# Antibody Fv designs against a putative pterin-4-alpha-carbinolamine dehydratase

The target is a putative pterin-4-alpha-carbinolamine dehydratase from a Thermoproteota archaeon.

Target sequence: MVKLSETEINERLKELKNWRKEDNYLVRNLQFDDFVSAVNFINKIVPISEELEHHPDIELKDYNKLTIKLTTHDEGGITELDFILAKKIEDIVSSAK

Starting Fv, numbered sequentially along each chain: VH: QVQLVQSGAEVKKPGASVKVSCKASGYTFTSHDTNWVRQAPGQGLEWIGWIHPRIGLKKYNEKFKGRVTMTRDTSISTAYMELSRLRSDDTAVYYCATEGEGGALGIAYWGQGTLVTVSS VL: DIQMTQSPSSLSASVGDRVTITCKASQNIIVFLAWFQQKPGKAPKALIYSASNLYSGVPSRFSGSGSGTDFTLTISSLQPEDFATYYCQQYYSSPYTFGQGTKLEIK

Co-folded model of the target and the binder:
């Protein structure tokens, strides 16, 4: 797994419009109707994270505001694995409609 | 349209290896897992593993670990599954399958299947 | 490994009947359960993901329900093209295991 350059990250982000780069993290902000909906969404990430052996930083604040942050700590930055997980999370967002 | 086209039927002797191909079209091959599933005659479905084509990340069912190898060629949008040291109970139809609108982890679109017959 | 047990193994029904097939997981899989239809000589066709969501193009007479360990596939008014074998599959944890199948036959 190799840390991506700024140029590589910017190109890959064109495919993930709702995600942004903050420092060494890919970041996704979500807001839900209530606390139960937010927790249910977190549970939907569990199988994907376990299968990839790659786990996001998750913040649930103000009962319904979820922030998901992805990085590869062992590489000190963003890798292709972060983008793979981000795409899978975004597919869950889309299917939860 | 999402389409997965597999290589043709194979007849093998015990102890041989088989390599099945799965050519993808109608979606971004490098953005989705490709799964392999088999079905012995008159039997149910058995998951073999998946590969994510971008970096070749993969997971095998432990039942097949040591005998199965999954690879891909992203230049031709093709996934491969090789099964070695074949035995008669490996006779099955082998399917590749990929994700659909169910997205992450959901198997939606299946190839037509490849019959592998192992006979002494 | 998570075992998936379908009930019944087979059933006979008439066109227009309401049909229910169940699937029980050996441990909690939340909602990570899919349903497939397979006709003889054909690849499986995906019907439902996440226990209750229909794939595009799947008729609305198909529905899924359940969470945890107990799941149900329902066909509200059976059609001639629905005679097939149905499989559930958990995709909560690898290996992604299938139920043994339920063969639905015309009466």
């Amino acid at each position: 797994m190799v840390k991506l350059s700024e140029t590589e990250i910017n190109e890959r982000l064109k495919e993930l419009k709702n995600w942004r780069k903050e420092d060494n993290y890919l970041v996704r902000n979500l807001q839900f109707d209530d606390f139960v909906s937010a927790v249910n969404f977190i549970n939907k990430i569990v199988p994907i994270s376990e299968e990839l052996e790659h786990h996001p930083d998750i913040e649930l604040k103000d009962y319904n505001k979820l922030t998901i942050k992805l990085t590869t700590h062992d590489e000190g930055g963003i890798t292709e694995l972060d983008f793979i997980l981000a795409k899978k999370i975004e597919d869950i967002v889309s299917s939860a409609k | 349209q999402v389409q997965l086209v597999q290589s043709g039927a194979e007849v093998k002797k015990p102890g041989a290896s088989v390599k099945v191909s799965c050519k993808a079209s109608g979606y971004t091959f490098t953005s989705h897992d490709t799964n392999w599933v088999r079905q012995a005659p008159g039997q149910g479905l058995e998951w073999i593993g998946w590969i994510h084509p971008r970096i070749g990340l993969k997971k095998y069912n432990e039942k097949f670990k040591g005998r199965v190898t999954m690879t891909r060629d992203t230049s031709i949008s093709t996934a491969y599954m090789e099964l070695s040291r074949l035995r008669s109970d490996d006779t099955a139809v082998y399917y590749c399958a990929t994700e659909g609108e169910g997205g992450a982890l959901g198997i939606a679109y299946w190839g037509q299947g490849t019959l592998v017959t192992v006979s002494s | 490994d998570i075992q998936m047990t379908q009930s019944p193994s087979s059933l006979s029904a008439s066109v227009g009947d309401r049909v229910t097939i169940t699937c029980k997981a050996s441990q909690n899989i939340i909602v990570f359960l899919a349903w497939f239809q397979q006709k003889p000589g054909k690849a499986p066709k995906a019907l439902i993901y996440s226990a209750s969501n229909l794939y595009s193009g799947v008729p609305s007479r198909f529905s899924g329900s359940g969470s945890g360990t107990d799941f149900t596939l329902t066909i509200s008014s059976l059609q001639p093209e629905d005679f097939a074998t149905y499989y559930c599959q958990q995709y909560y944890s690898s290996p992604y295991t299938f139920g043994q199948g339920t063969k639905l036959e015309i009466k």

All structures and all shifts in binding described here are computed, and none has been checked by experiment.

## 1. Heavy-chain L57Q

Heavy-chain L57Q is predicted to bind far more weakly than the starting design. L57, in CDR-H2, only grazes target L52 and L81, and with glutamine the complex cannot be modelled reliably. A polar amide may suit these hydrophobic neighbours poorly, although such light contacts hardly account for so large an effect.

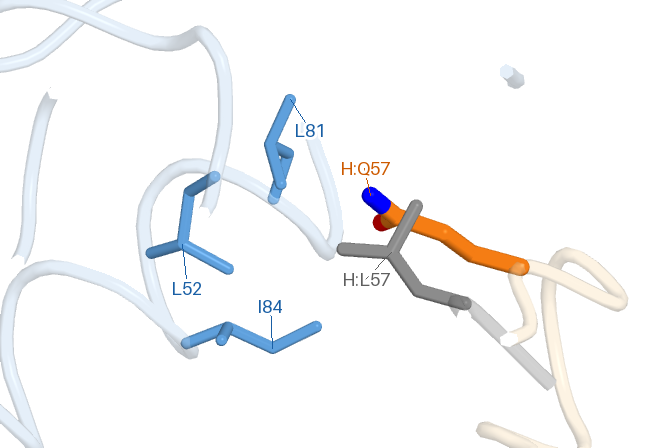
Heavy-chain L57Q, with the old side chain in gray, the new one in orange, and target L52, L81 and I84 in blue. Only one of the repeated predictions is pictured each time, with dashes for its possible hydrogen bonds; the text counts only contacts that most of the models share.

## 2. Heavy-chain D33R + H52F

Heavy-chain D33R + H52F also ranks far worse than the start. D33 in CDR-H1 forms a salt bridge with target K88, and H52 in CDR-H2 rests against target I84. The variant has no dependable binding geometry. Arginine would put a positive charge beside K88, a plausible cause, but the two changes are not tested separately.

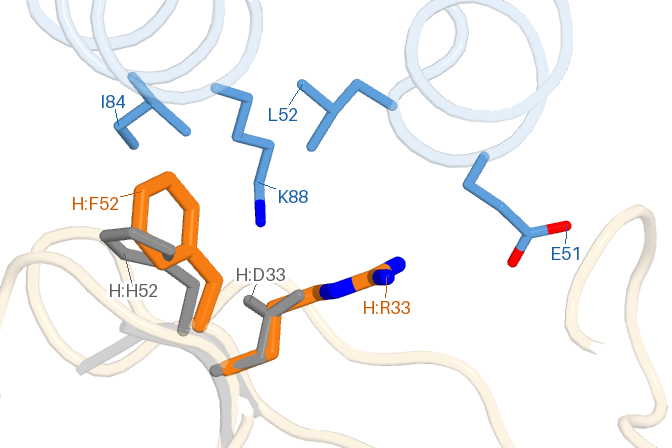
Heavy-chain D33R + H52F, laid onto the earlier pose, with target E51, L52, I84 and K88.

## 3. Light-chain Y49I + Y96F

Light-chain Y49I + Y96F is predicted to bind more tightly and becomes the running best. Framework Y49 brushes target S95, whereas isoleucine makes no lasting contact. In CDR-L3, F96 gives up the tyrosine's hydrogen bond to target E51 but still lies against it. The hydroxyl thus appears dispensable, perhaps because heavy-chain W50 and light-chain S94 also hydrogen-bond to E51. The contacts do not explain the gain itself.

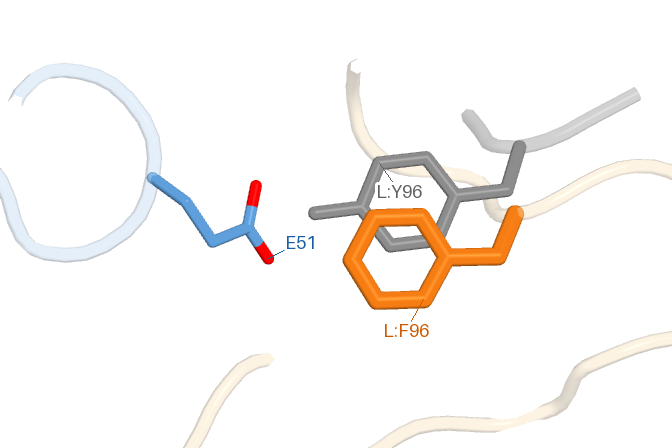
Light-chain Y96F beside target E51.

## 4. Heavy-chain E99H

Heavy-chain E99H is predicted to be tolerated, ranking about level with the running best, which is retained. E99 in CDR-H3 forms a salt bridge with target K88 but also lies near the negative target D91. Histidine makes only marginal contact with either, so the lost attraction and the relieved repulsion may roughly cancel.

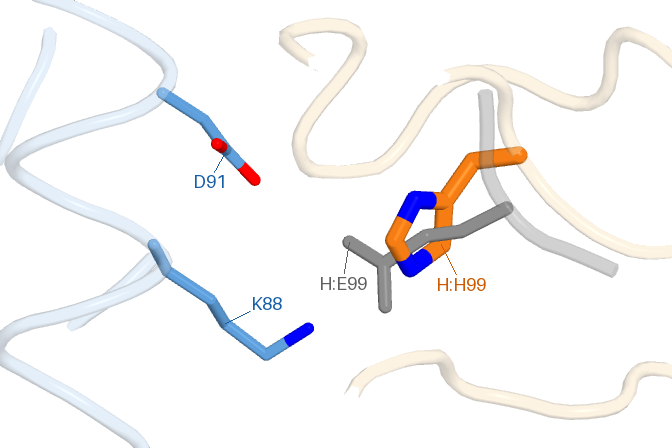
Heavy-chain E99H with target K88 and D91.

## 5. Heavy-chain E99L + light-chain S93N

With heavy-chain E99L + light-chain S93N, predicted binding is much weaker. L99 has no persistent target contact, and the faint contact at CDR-L3 position 93 shifts from target E51 to E50. Elsewhere, heavy-chain L105 leaves target K88, light-chain Y92 leaves target P47, and light-chain S94 loses its backbone hydrogen bond to E51. Since histidine is tolerated at position 99, the missing salt bridge alone is an unlikely explanation. A nonpolar leucine among charges, the new asparagine, or both may disturb the loops.

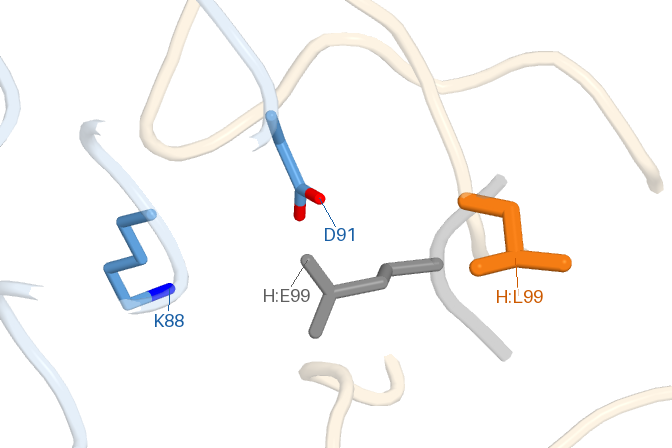
Heavy-chain E99L with target K88 and D91.

## 6. Light-chain I30L + S94K + F96V

Light-chain I30L + S94K + F96V is predicted to be severely damaging. CDR-L1 position 30 keeps its contact with target N43, which light-chain F32 now also reaches. K94 trades the serine's hydrogen bonds to target E51 for packing and a salt bridge, while the smaller V96 loses touch with E51. Heavy-chain K59 loses its own bonds to E51, and heavy-chain W50 separates from target L52. The new charge pair apparently cannot make up for the disrupted network around this glutamate.

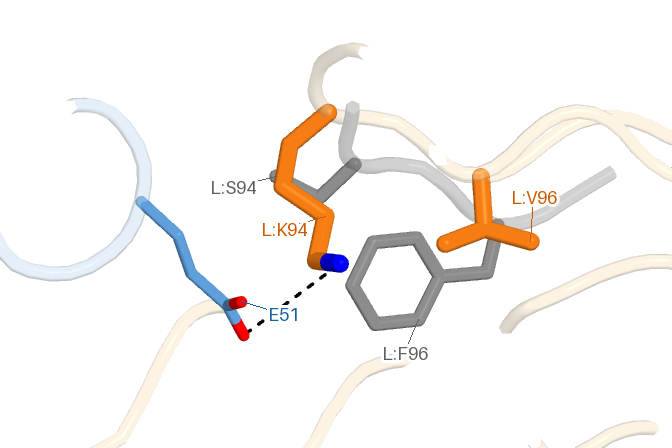
Light-chain S94K + F96V around target E51.

## 7. Light-chain I49Y + S52D

Light-chain I49Y + S52D ranks better and becomes the running best. The restored Y49 again skims target S95. In CDR-L2, where S52 has no stable contact, D52 forms a salt bridge and a backbone hydrogen bond with target K97, the C-terminal residue. Heavy-chain A104 gains a backbone hydrogen bond to target D91, while heavy-chain R54 stops packing against target R12. Pairing an acid with K97 is the likeliest source of the gain, though it is not isolated.

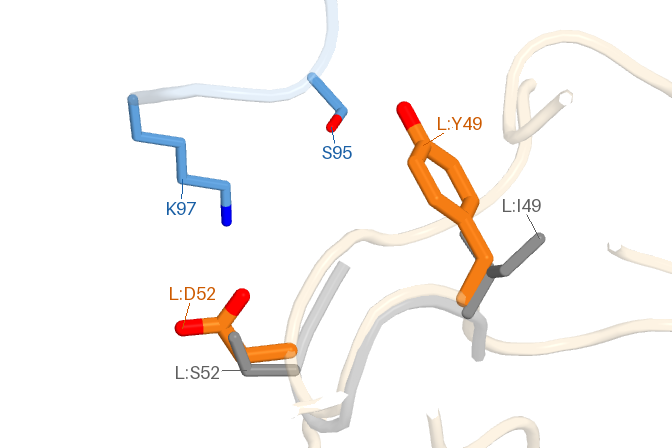
Light-chain I49Y + S52D with target S95 and K97.

## 8. Heavy-chain D33E + light-chain S94A

Heavy-chain D33E + light-chain S94A is predicted to bind more weakly. E33 preserves the salt bridge with target K88, but A94, lacking a hydroxyl, no longer hydrogen-bonds to target E51. Heavy-chain L105 shifts from E51 toward target D91 and I92, and hydrogen bonds from heavy-chain K59 to E51 and heavy-chain A104 to D91 disappear. This again suggests that serine suits position 94, although the longer acid may contribute to the loss.

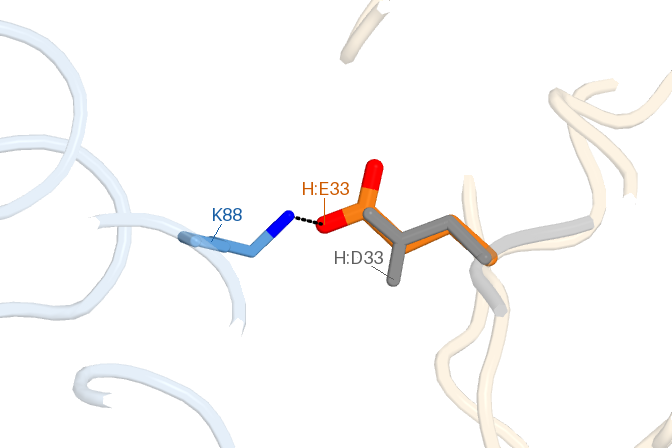
Heavy-chain D33E with target K88.

## 9. Heavy-chain L105F

Heavy-chain L105F is predicted to be advantageous and is carried forward. L105 in CDR-H3 lies against target I48, E51 and K88. Phenylalanine keeps these contacts and also reaches target L52, while heavy-chain R54 regains its contact with target R12. The larger ring probably covers more of the nonpolar surface formed by I48, L52 and the aliphatic stems of E51 and K88.

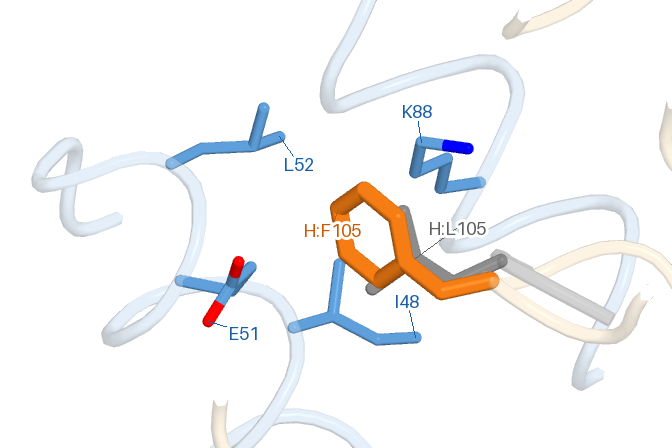
Heavy-chain L105F with target I48, E51, L52 and K88.

## 10. Heavy-chain A104D + light-chain I30Y + S94H

Predicted binding is far weaker for heavy-chain A104D + light-chain I30Y + S94H. In the running best, A104 in CDR-H3 sits lightly against target I48, K88 and D91, I30 contacts target N43, and S94 hydrogen-bonds to target E51. The variant cannot be placed on the target with confidence. Aspartate might be repelled by D91, and either larger ring might crowd its site, but no single change can be blamed.

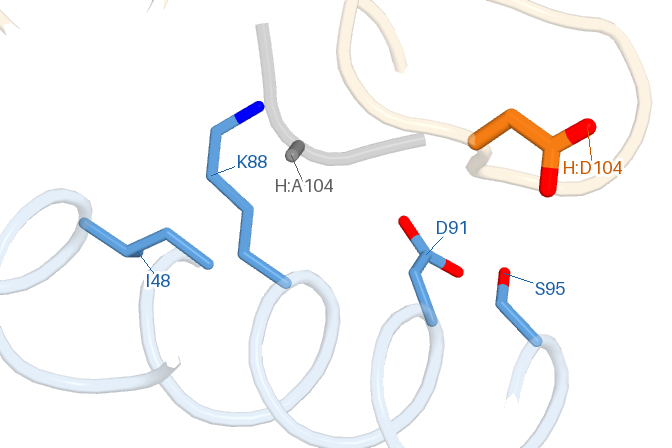
Heavy-chain A104D, laid onto the earlier pose, with target I48, K88, D91 and S95.

## 11. Heavy-chain W50K + light-chain F32Y

Heavy-chain W50K + light-chain F32Y ranks far worse. W50 in CDR-H2 hydrogen-bonds to target E51 and covers both E51 and L52, whereas lysine offers only a salt bridge to E51. In CDR-L1, Y32 stays against target K44 and P47 and adds a hydrogen bond to the K44 backbone, but loses target I92. Heavy-chain F105 also comes away from E51, L52 and target K88. The new polar bonds seem a poor exchange for this packing.

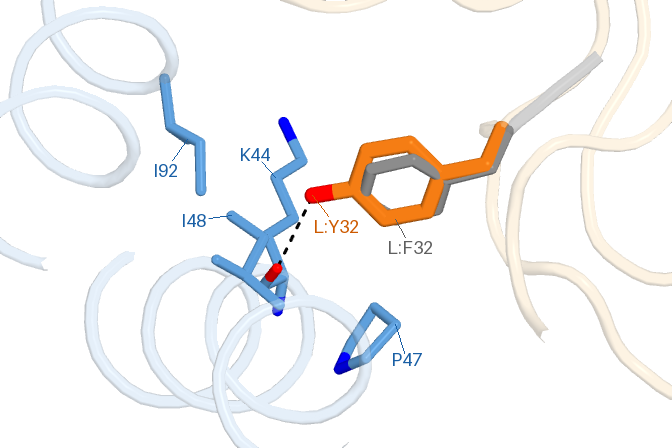
Light-chain F32Y with target K44, P47, I48 and I92.

## 12. Heavy-chain F105S + light-chain Y92V

Heavy-chain F105S + light-chain Y92V is predicted to bind much more weakly. Serine keeps none of the phenylalanine's contacts with target I48, E51, L52 and K88. In CDR-L3, V92 scarcely reaches target P47, against which the tyrosine rests. Light-chain I30 loses target N43, and light-chain F32 exchanges target I92 for N43. Both changes remove a ring, probably leaving nonpolar surface uncovered.

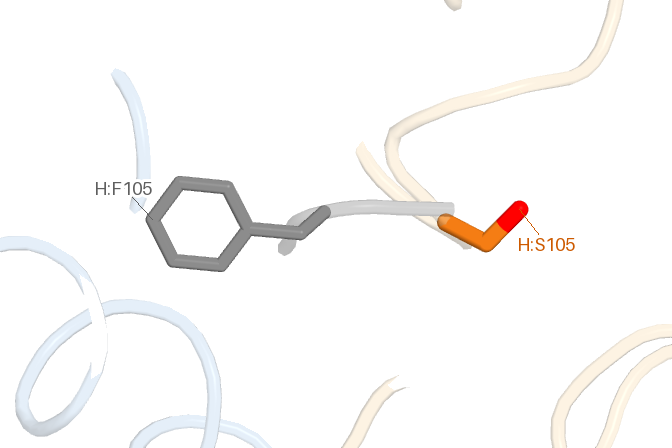
Heavy-chain F105S, with the old binder laid onto the new pose and no target residue near enough to draw.

## 13. Heavy-chain W50N + I55V

Heavy-chain W50N + I55V is predicted to be highly damaging. Both CDR-H2 side chains shrink: W50, which covers target E51 and L52, and I55, which lies against target E80 and I84. No reliable complex emerges. Together with design 11, this suggests that a polar group cannot replace the tryptophan ring, although W50 is never changed alone.

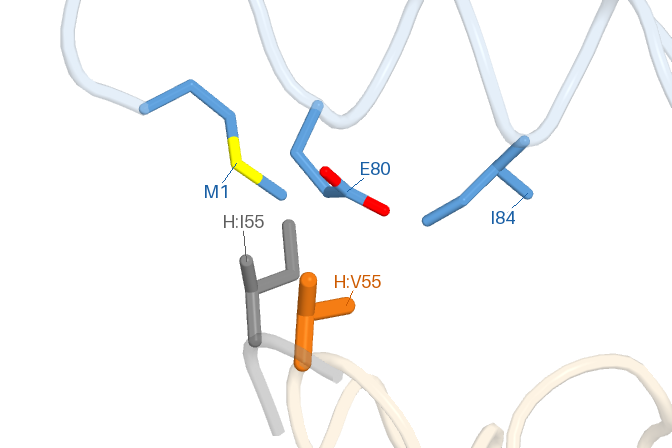
Heavy-chain I55V with target M1, E80 and I84.

## 14. Heavy-chain G103H + G106A + light-chain Y55E

With heavy-chain G103H + G106A + light-chain Y55E, predicted binding is stronger, and the design becomes the running best. H103, like the glycine before it, only grazes target D91. Heavy-chain position 106 and CDR-L2 position 55 make no sustained target contact before or after. The new contacts arise elsewhere in CDR-H3: E101 forms a salt bridge with target K87, at the cost of approaching the like-charged D91, and A104 settles against D91. Replacing the glycines may stiffen the loop in a favorable shape, but the three contributions cannot be separated.

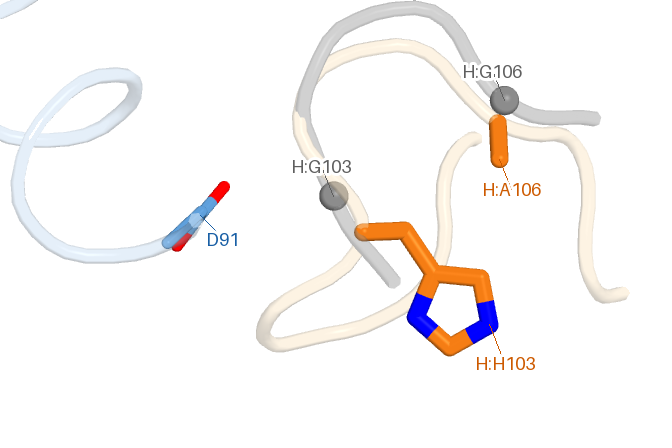
Heavy-chain G103H + G106A with target D91.

## 15. Heavy-chain K59T + light-chain I30P

Heavy-chain K59T + light-chain I30P ranks worse. K59 in CDR-H2 forms a salt bridge with target E53 and a hydrogen bond to the target E51 backbone, and the short, neutral threonine makes neither. P30 loses the isoleucine's contacts with target N43 and K44, and light-chain F32 loses target I48. Either change could account for the decline.

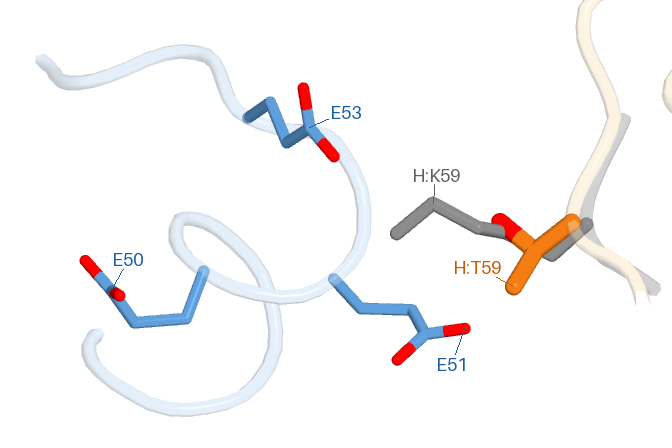
Heavy-chain K59T with target E50, E51 and E53.

## Final design and target preferences

Design 14 is the overall best and is predicted to bind far more tightly than the start, with a confidently modelled interface. It carries heavy-chain G103H + L105F + G106A and light-chain S52D + Y55E + Y96F.

Final sequence: VH: QVQLVQSGAEVKKPGASVKVSCKASGYTFTSHDTNWVRQAPGQGLEWIGWIHPRIGLKKYNEKFKGRVTMTRDTSISTAYMELSRLRSDDTAVYYCATEGEGHAFAIAYWGQGTLVTVSS VL: DIQMTQSPSSLSASVGDRVTITCKASQNIIVFLAWFQQKPGKAPKALIYSADNLESGVPSRFSGSGSGTDFTLTISSLQPEDFATYYCQQYYSSPFTFGQGTKLEIK

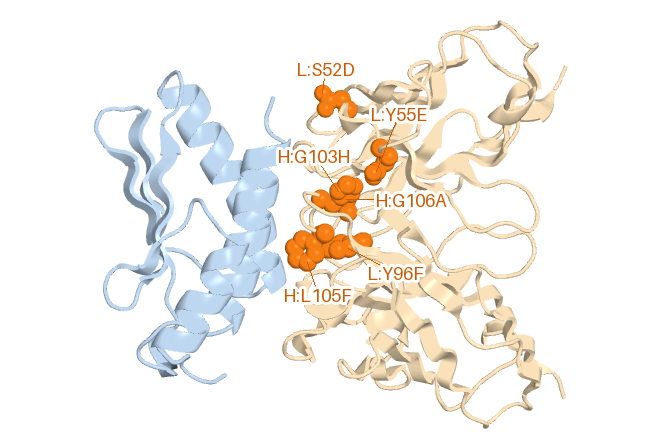
The final complex, with the target in pale blue, the binder in pale orange, and side chains that differ from the start as orange spheres.

The predictions favor a mostly aromatic core with complementary charges around it. Target I48 and L52 suit a large hydrophobic residue at heavy-chain 105, where phenylalanine over leucine is the only gain traced to a single change. Target E51 is best served by heavy-chain W50, a small hydrogen-bonding serine at light-chain 94 and a ring at light-chain 96. Light-chain I30, F32 and Y92 cover the helix from target N43 to I48, and heavy-chain H52 and I55 cover target I84.

Among the charges, the preferred arrangement sets heavy-chain D33 against target K88, heavy-chain E101 against K87, light-chain D52 against K97, heavy-chain K59 against E53, and heavy-chain R54 against E15 and E80. Heavy-chain 99 accepts glutamate or histidine.

The predictions disfavor glutamine at heavy-chain 57. With less certainty, because the changes come in combination, they also argue against shrinking the interface rings, trading packing or hydrogen bonds at E51 for a lysine salt bridge, and adding like charges beside K88 or D91.